# Antibody substitutions against a DUF6922 domain-containing protein

The target is a DUF6922 domain-containing protein from the Microgenomates group.

Target sequence: MANKLPRRFAKYFWDVDPKKIDLVVNDDYVIKRMLDLSETSGIKWLLKRYGVAKIKQVLRHSRGIKRKTAWFWMNVLNLPKEEIKCLRTPYQSTPFGV

Starting antibody Fv, numbered sequentially along each chain: VH: QVQLQQWGAGLLKPSETLSLTCAVYGGSLRGNLWSWIRQPPGKGLEWIGEIDPGVGTRYNPSLKSRVTISVDTSKNQFSLKLSSVTAADTAVYYCARFPSGDGDGRDTNWGQGTLVTVSS VL: DVVMTQSPLSLPVTPGEPASISCRSSQSLLIIPGLSLLDWYLQKPGQSPQLLIYLEEDRASGVPDRFSGSGSGTDFTLKISRVEAEDVGVYYCMQSLNLRYTFGQGTKVEIK

Here is the predicted structure of the unmutated complex.
Amino acid sequence: MANKLPRRFAKYFWDVDPKKIDLVVNDDYVIKRMLDLSETSGIKWLLKRYGVAKIKQVLRHSRGIKRKTAWFWMNVLNLPKEEIKCLRTPYQSTPFGV
Amino acid sequence: QVQLQQWGAGLLKPSETLSLTCAVYGGSLRGNLWSWIRQPPGKGLEWIGEIDPGVGTRYNPSLKSRVTISVDTSKNQFSLKLSSVTAADTAVYYCARFPSGDGDGRDTNWGQGTLVTVSS
Amino acid sequence: DVVMTQSPLSLPVTPGEPASISCRSSQSLLIIPGLSLLDWYLQKPGQSPQLLIYLEEDRASGVPDRFSGSGSGTDFTLKISRVEAEDVGVYYCMQSLNLRYTFGQGTKVEIK
């Protein structure tokens, strides 16, 4: 079904029931998780399902994407660092990283 | 599916400002990239710039000093202004959902085109 | 700027026969193994451009399977297995990796 997560990617979504993921409603969540954890076939599916424009938008604006993942995809997709919200922050607020 | 309808003045004098508007039907401006692309008569396609509503704009560096792309969310429209036009700006101008990488019938996501002629 | 170079620039065809268009980019368009940000557009006479192929080889919705794309990161090919009269127009390759986005010069396909 066009709005259901393919079963082969369910392994990346261990914290939810993957059958309840809606690809339209949960687009940001699916994109971030797949960019962080998936491999070539998953990335190809993601680009086909959502398009490069949507992927770039998620990288630019979305919160909660890991900095290492954002750096990797910023370089792969030739995005300016100043457009990437999570890479513009100078520090992380954590007990050990303050 | 998403359809784009565009309009604006087609005949300008040098130094005037080109102004075009594109209305989007069957979809929302937010969550998409919206571009202007031009094509001089008998020539190829040139990307002018894009707007990501609520995020920002990106422009072709060769045009950036003269280009403004903006949105009117209440009317579900986006627009192009190109200042200080010359004869070199004579072209058919298209609005589009662009670049597009999804498979959802996006071949209908270009406006019909507007010929803008800059007289001497 | 990424320069996109097409050949041939003019391609007269006979309906029912295959056609092939080449596109070369001045830089690699690969983002991961087997995936390039290279699209193909068709502009039919008097019409706006329409997307045919994206991500090097994937057909846009509604595009017949006689159209296929292939490539190697810098060299790309669009093939039409059997040309139909409705396929006439100008074909453009386009790269969406780098701003400014750029198109090839176009290949005019016409019935001879």

Every structure and binding effect here is computed rather than measured.

## Heavy-chain D102N; light-chain Y54F, S96A and Y101R

Heavy-chain D102 grazes target K48, R49 and Y50. Light-chain Y54 rests on target K48, S96 makes a backbone hydrogen bond to target K56, and Y101 brushes that lysine. Does this mutant improve on the baseline, initially the starting design?

Result: No, predicted binding declines. Heavy-chain N102 only skims target D27 and K54. Light-chain F54 and A96 keep faint contacts, R101 has no lasting one, and N98 loses its hydrogen bond to target N78. These losses probably add up.

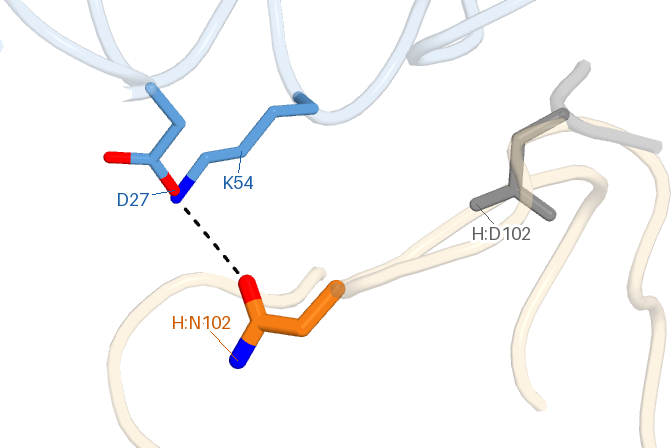
Heavy-chain D102N near target D27 and K54, with the old side chain gray, the new one orange and target residues blue. These views use one predicted model apiece and draw its polar contacts as dashes; a bond that most other predictions lack is treated as absent in the text.

## Heavy-chain G101T; light-chain L55F, D58Q and L97D

Heavy-chain G101 brushes target G51. Light-chain L55 lies against target L47 and K48, D58 forms a salt bridge with that lysine, and L97 meets target L77. Are these substitutions likely to harm binding?

Result: Yes, they are predicted to be very harmful. No reliable bound arrangement emerges. Losing a salt bridge and putting charge against a leucine may both contribute.

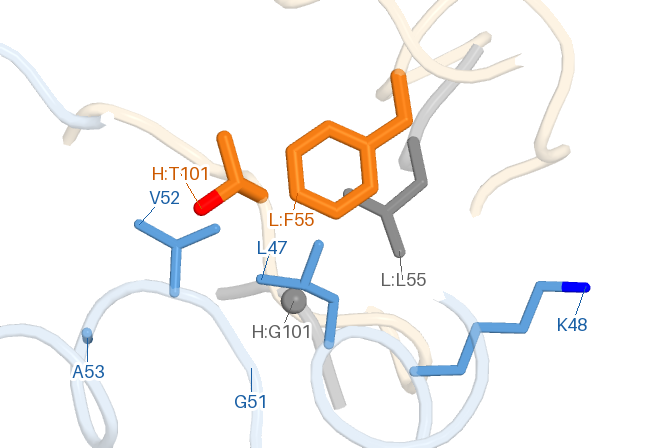
Light-chain L55F and heavy-chain G101T with target L47, K48, G51, V52 and A53.

## Heavy-chain G101S; light-chain L97K

Heavy-chain G101, in CDR-H3, grazes target G51, while light-chain L97, in CDR-L3, rests on target L77. Would this mutant be preferred over the baseline?

Result: No, the baseline is predicted to bind better. The serine hydrogen-bonds to the backbone of target V52, but the lysine only brushes target N78, and light-chain I32 leaves target W73. Lost hydrophobic contact may outweigh the new bond.

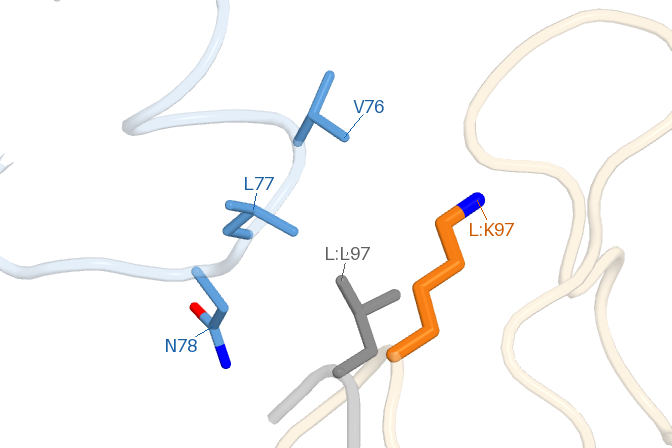
Light-chain L97K with target V76, L77 and N78.

## Heavy-chain R58I

Heavy-chain R58, in CDR-H2, forms a salt bridge with target E83 but lies against the similarly charged target R60. Does isoleucine help or hurt?

Result: It helps predicted binding, and this mutant becomes the baseline. Isoleucine keeps the contact with target R60 without the repulsion, which likely repays the lost salt bridge. Among other shifts, heavy-chain R106 gains a hydrogen bond to the backbone of target K48.

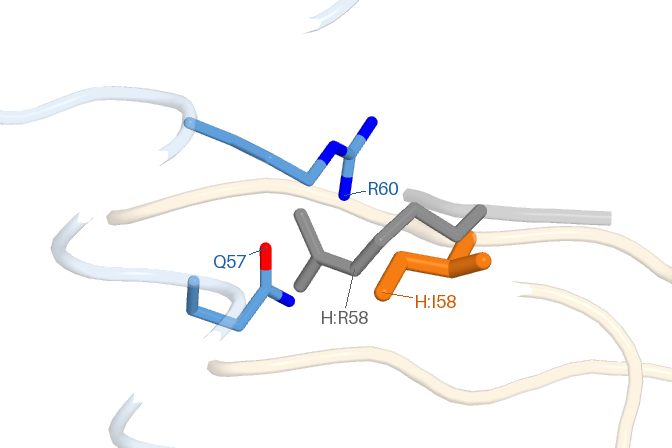
Heavy-chain R58I with target Q57 and R60.

## Heavy-chain G56Y and P99I; light-chain G34W and L55D

Heavy-chain G56 skims target Q57 and H61, and heavy-chain P99 has no stable contact. Light-chain G34 grazes target K44, while light-chain L55 covers target L47 and K48. Do these substitutions leave affinity intact?

Result: No, predicted affinity drops sharply. The complex cannot be placed with confidence, so the cause is uncertain. Large rings replacing glycines could distort the loops, and aspartate is a poor partner for target L47.

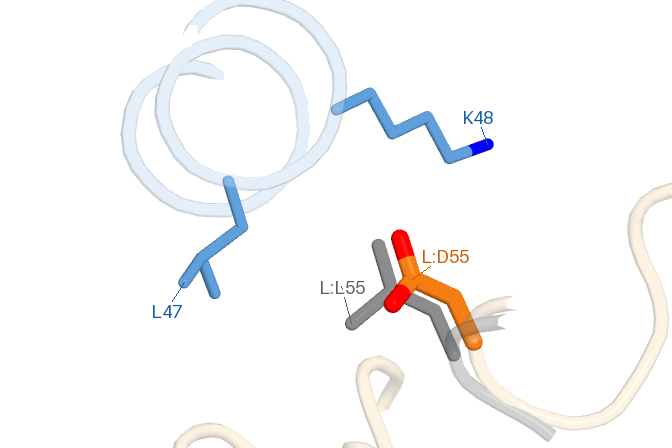
Light-chain L55D with target L47 and K48.

## Light-chain L55W and L97H

Light-chain L55 sits against target L47 and K48, and light-chain L97 against target L77 and N78. Would ordering this mutant give a better binder?

Result: No, a far worse binder is expected, with no dependable bound structure. The rings may fit poorly where the leucines sit, though neither substitution can be blamed alone.

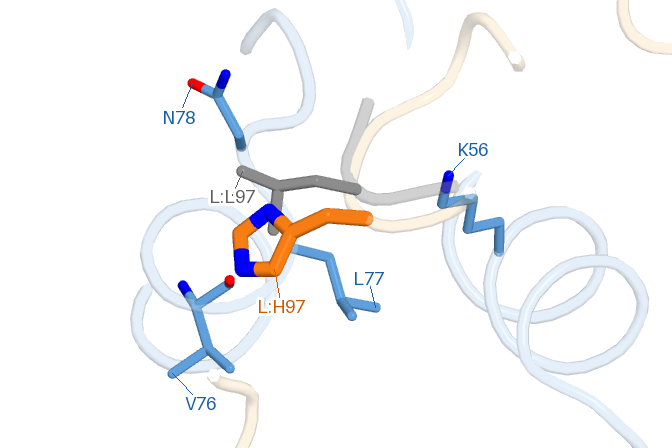
Light-chain L97H with target K56, V76, L77 and N78.

## Heavy-chain G101S

Heavy-chain G101 lightly touches target R49 and Y50. Compared with the baseline, does serine alone improve binding?

Result: No, predicted binding declines steeply. Serine only grazes target R49, Y50 and G51. Heavy-chain R106 loses its hydrogen bond to target K48, although light-chain L97 gains one to target K56. This exchange hardly explains so large a drop; the loop may need glycine's flexibility in this background.

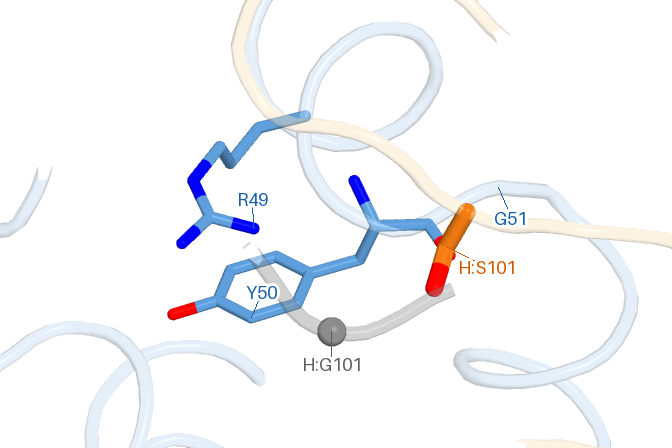
Heavy-chain G101S with target R49, Y50 and G51.

## Heavy-chain D104S; light-chain L97Y

Heavy-chain D104 brushes target A2, and light-chain L97 rests on target L77 and N78. Is this pair likely to harm binding?

Result: Yes, the predicted harm is large. The serine has no lasting contact, and the tyrosine makes a backbone hydrogen bond to target N78 but no longer lies against L77. Heavy-chain R106 also loses its bond to target K48. Either loss could matter.

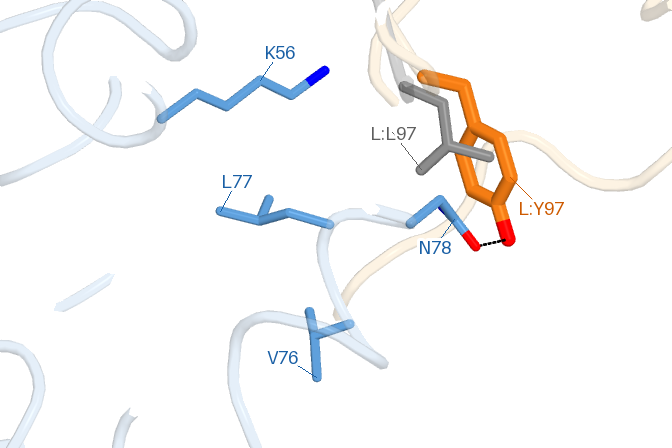
Light-chain L97Y with target K56, V76, L77 and N78.

## Light-chain L97K

Light-chain L97 offers a hydrophobic side chain to target L77 and N78. Would lysine alone be preferred for engaging the target?

Result: No, the baseline is expected to bind better. Lysine makes a backbone hydrogen bond to target K56 but gives up the leucine's packing. Light-chain I31 also leaves target L77, suggesting that covering this residue matters.

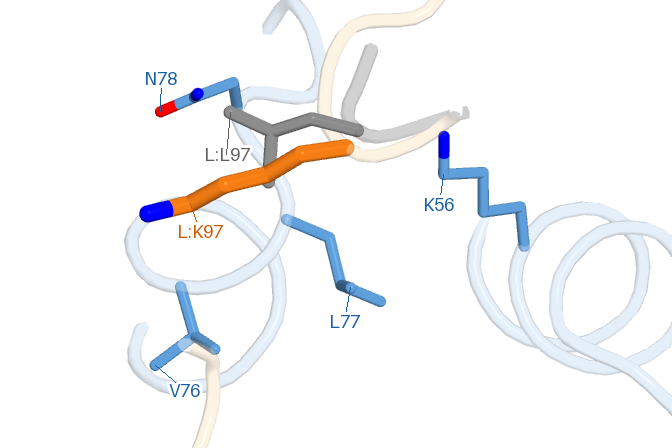
Light-chain L97K with target K56, V76, L77 and N78.

## Heavy-chain R106Y; light-chain L97R

Heavy-chain R106 lies against target K48 and hydrogen-bonds to its backbone. Light-chain L97 contacts target L77 and N78. Do these substitutions help or hurt?

Result: They help computed binding, and both enter the baseline. The tyrosine rests on target K48 without bringing positive charge, and heavy-chain F98, S100 and G101 gain contacts with target V52, Y50 and K48, respectively. Unlike lysine, light-chain R97 keeps the leucine's packing and hydrogen-bonds to the backbone of target N75 and V76, plausibly through its broad guanidinium group. Either substitution could drive the gain.

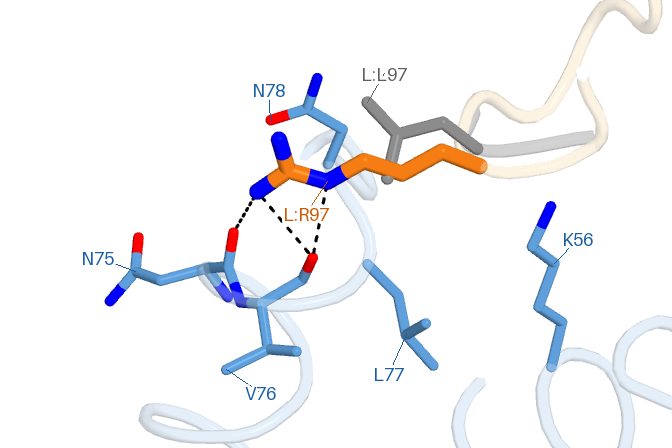
Light-chain L97R with target K56, N75, V76, L77 and N78.

## Heavy-chain P99G; light-chain L35I

Heavy-chain P99 skims target G51, while light-chain L35, in CDR-L1, meets target K44 and L47. Does this mutant keep affinity intact?

Result: No, modelled affinity drops greatly. The isoleucine keeps both contacts and adds target I43. The glycine has no steady partner, and neighbouring heavy-chain F98 leaves target V52 and A53. Proline's rigidity may hold CDR-H3 in position.

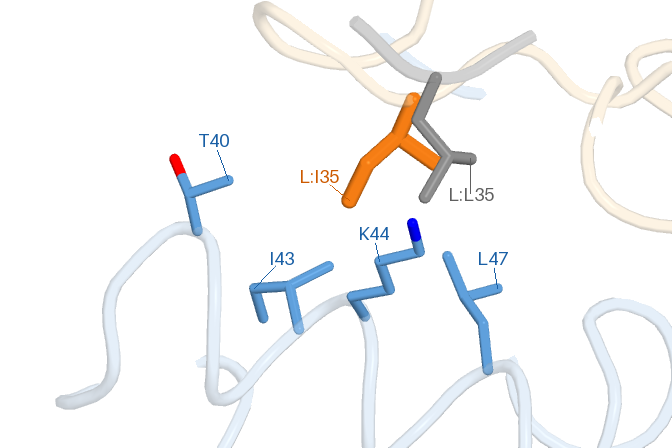
Light-chain L35I with target T40, I43, K44 and L47.

## Heavy-chain E50M and V55L

In CDR-H2, heavy-chain E50 grazes target A53 and heavy-chain V55 rests on target H61. Would ordering this mutant give a better binder?

Result: No, a roughly equivalent one is predicted, so the baseline stays. Methionine settles against target A53 and leucine reaches target Q57, V58 and H61, while heavy-chain D52 loses its packing with target Q57. Extra hydrophobic bulk here seems to add little.

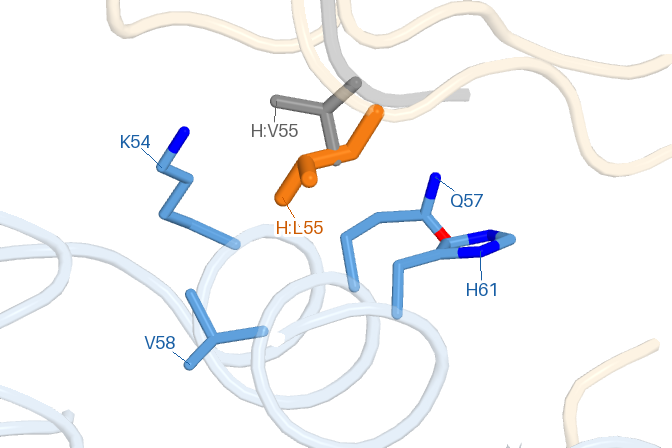
Heavy-chain V55L with target K54, Q57, V58 and H61.

## Heavy-chain L33V, V55G and G101S; light-chain L99D

Heavy-chain L33 contacts target A53, K54 and Q57, and heavy-chain V55 meets target H61. Heavy-chain G101 shares backbone hydrogen bonds with target K48 and R49. Light-chain L99 lies against target L79, P80 and E83. Does this mutant improve on the baseline?

Result: Yes, predicted binding improves, and all four substitutions are kept. The serine adds a hydrogen bond to the backbone of target K48, perhaps because the loop now sits differently than when G101S is tried alone. The valine retains target A53 and K54, the glycine keeps only faint contacts, and the aspartate touches target P80 and the like-charged E83. These contacts do not clearly explain the gain, and no single substitution can be credited.

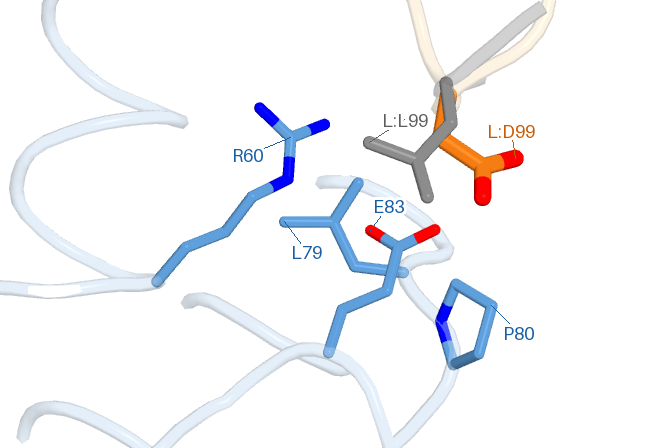
Light-chain L99D with target R60, L79, P80 and E83.

## Heavy-chain T57I

Heavy-chain T57 just reaches target Q57. Is isoleucine likely to harm binding?

Result: No, it is predicted to be about neutral, and the baseline stays. Isoleucine also only brushes target Q57, so this side chain probably contributes little.

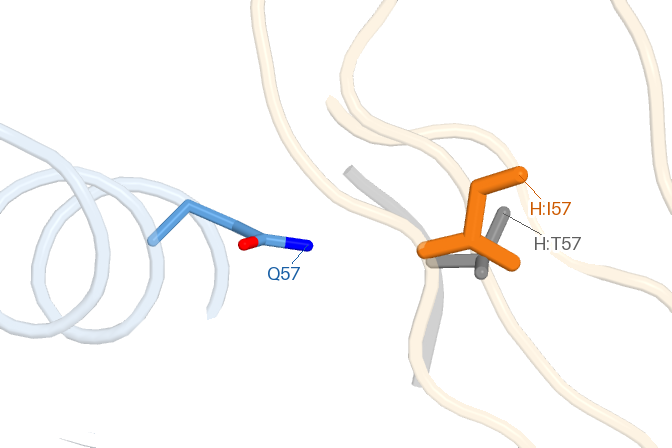
Heavy-chain T57I with target Q57.

## Heavy-chain F98L and S101G; light-chain L35I and D58Q

Heavy-chain F98 covers target G51, V52 and A53, and heavy-chain S101 hydrogen-bonds to target K48 and R49. Light-chain L35 meets target K44 and L47, while light-chain D58 now forms a salt bridge with target K44. Would this mutant be preferred?

Result: No, neither design is predicted to bind noticeably better, and the baseline stays. Heavy-chain L98 loses steady contact, heavy-chain G101 keeps a backbone bond with target K48, and light-chain I35 retains target K44. New polar contacts may compensate: light-chain Q58 bonds to target K48, and heavy-chain E50 to target Q57 and R60.

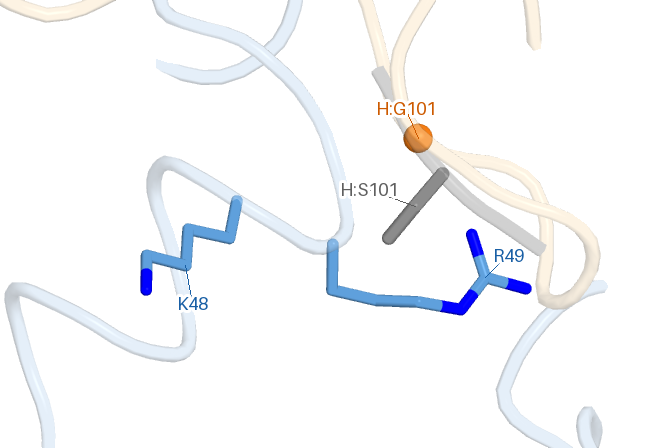
Heavy-chain S101G with target K48 and R49.

## Heavy-chain S100A

Heavy-chain S100, in CDR-H3, rests against target Y50. Does alanine help or hurt?

Result: Neither, as predicted binding is about the same, and serine stays. Alanine keeps the contact, suggesting that the hydroxyl is dispensable.

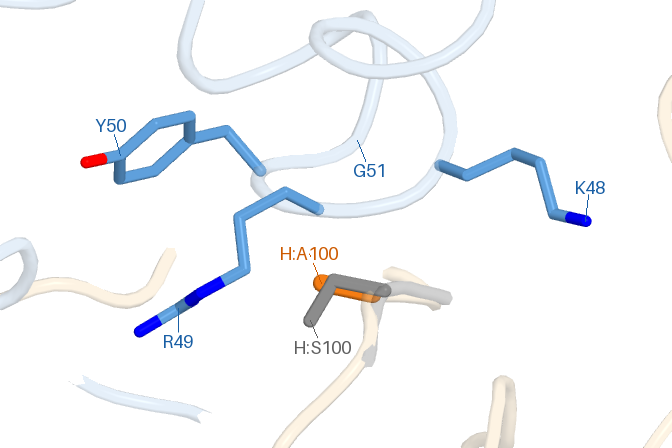
Heavy-chain S100A with target K48, R49, Y50 and G51.

## What this target wants from a binder

The best design carries heavy-chain L33V, V55G, R58I, G101S and R106Y with light-chain L97R and L99D. It is predicted to bind far better than the starting antibody.

Its sequence: VH: QVQLQQWGAGLLKPSETLSLTCAVYGGSLRGNVWSWIRQPPGKGLEWIGEIDPGGGTIYNPSLKSRVTISVDTSKNQFSLKLSSVTAADTAVYYCARFPSSDGDGYDTNWGQGTLVTVSS VL: DVVMTQSPLSLPVTPGEPASISCRSSQSLLIIPGLSLLDWYLQKPGQSPQLLIYLEEDRASGVPDRFSGSGSGTDFTLKISRVEAEDVGVYYCMQSRNDRYTFGQGTKVEIK

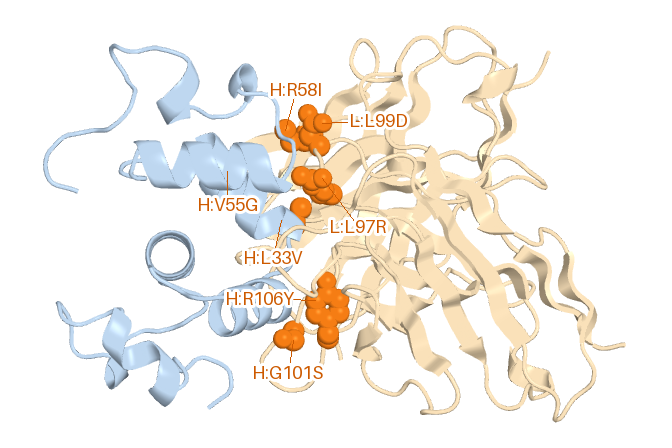
The whole final complex, with the target pale blue, the binder pale orange and side chains that differ from the start as orange spheres.

The predictions favor uncharged side chains lying against the target's basic residues: isoleucine at heavy-chain 58 on target R60, and tyrosines at heavy-chain 106 and light-chain 54 on target K48. Aliphatic light-chain I31, I32, L35 and L37 cover the hydrophobic target residues I43, L47, V52 and V76, while acidic heavy-chain D52 and light-chain D58 pair with target K54 and K44.

At light-chain 97 they favor arginine, tested alongside heavy-chain R106Y, which both covers target L77 and bonds to the nearby backbone. CDR-H3 appears to need a shape that lets heavy-chain 101 bond to the backbone of target K48, with serine suiting only some backgrounds.

The predictions argue against arginine at heavy-chain 58 and lysine at light-chain 97. Replacing heavy-chain P99 or light-chain L55, or putting aspartate, histidine or tyrosine at light-chain 97, also looks risky, although that evidence comes only from combined substitutions.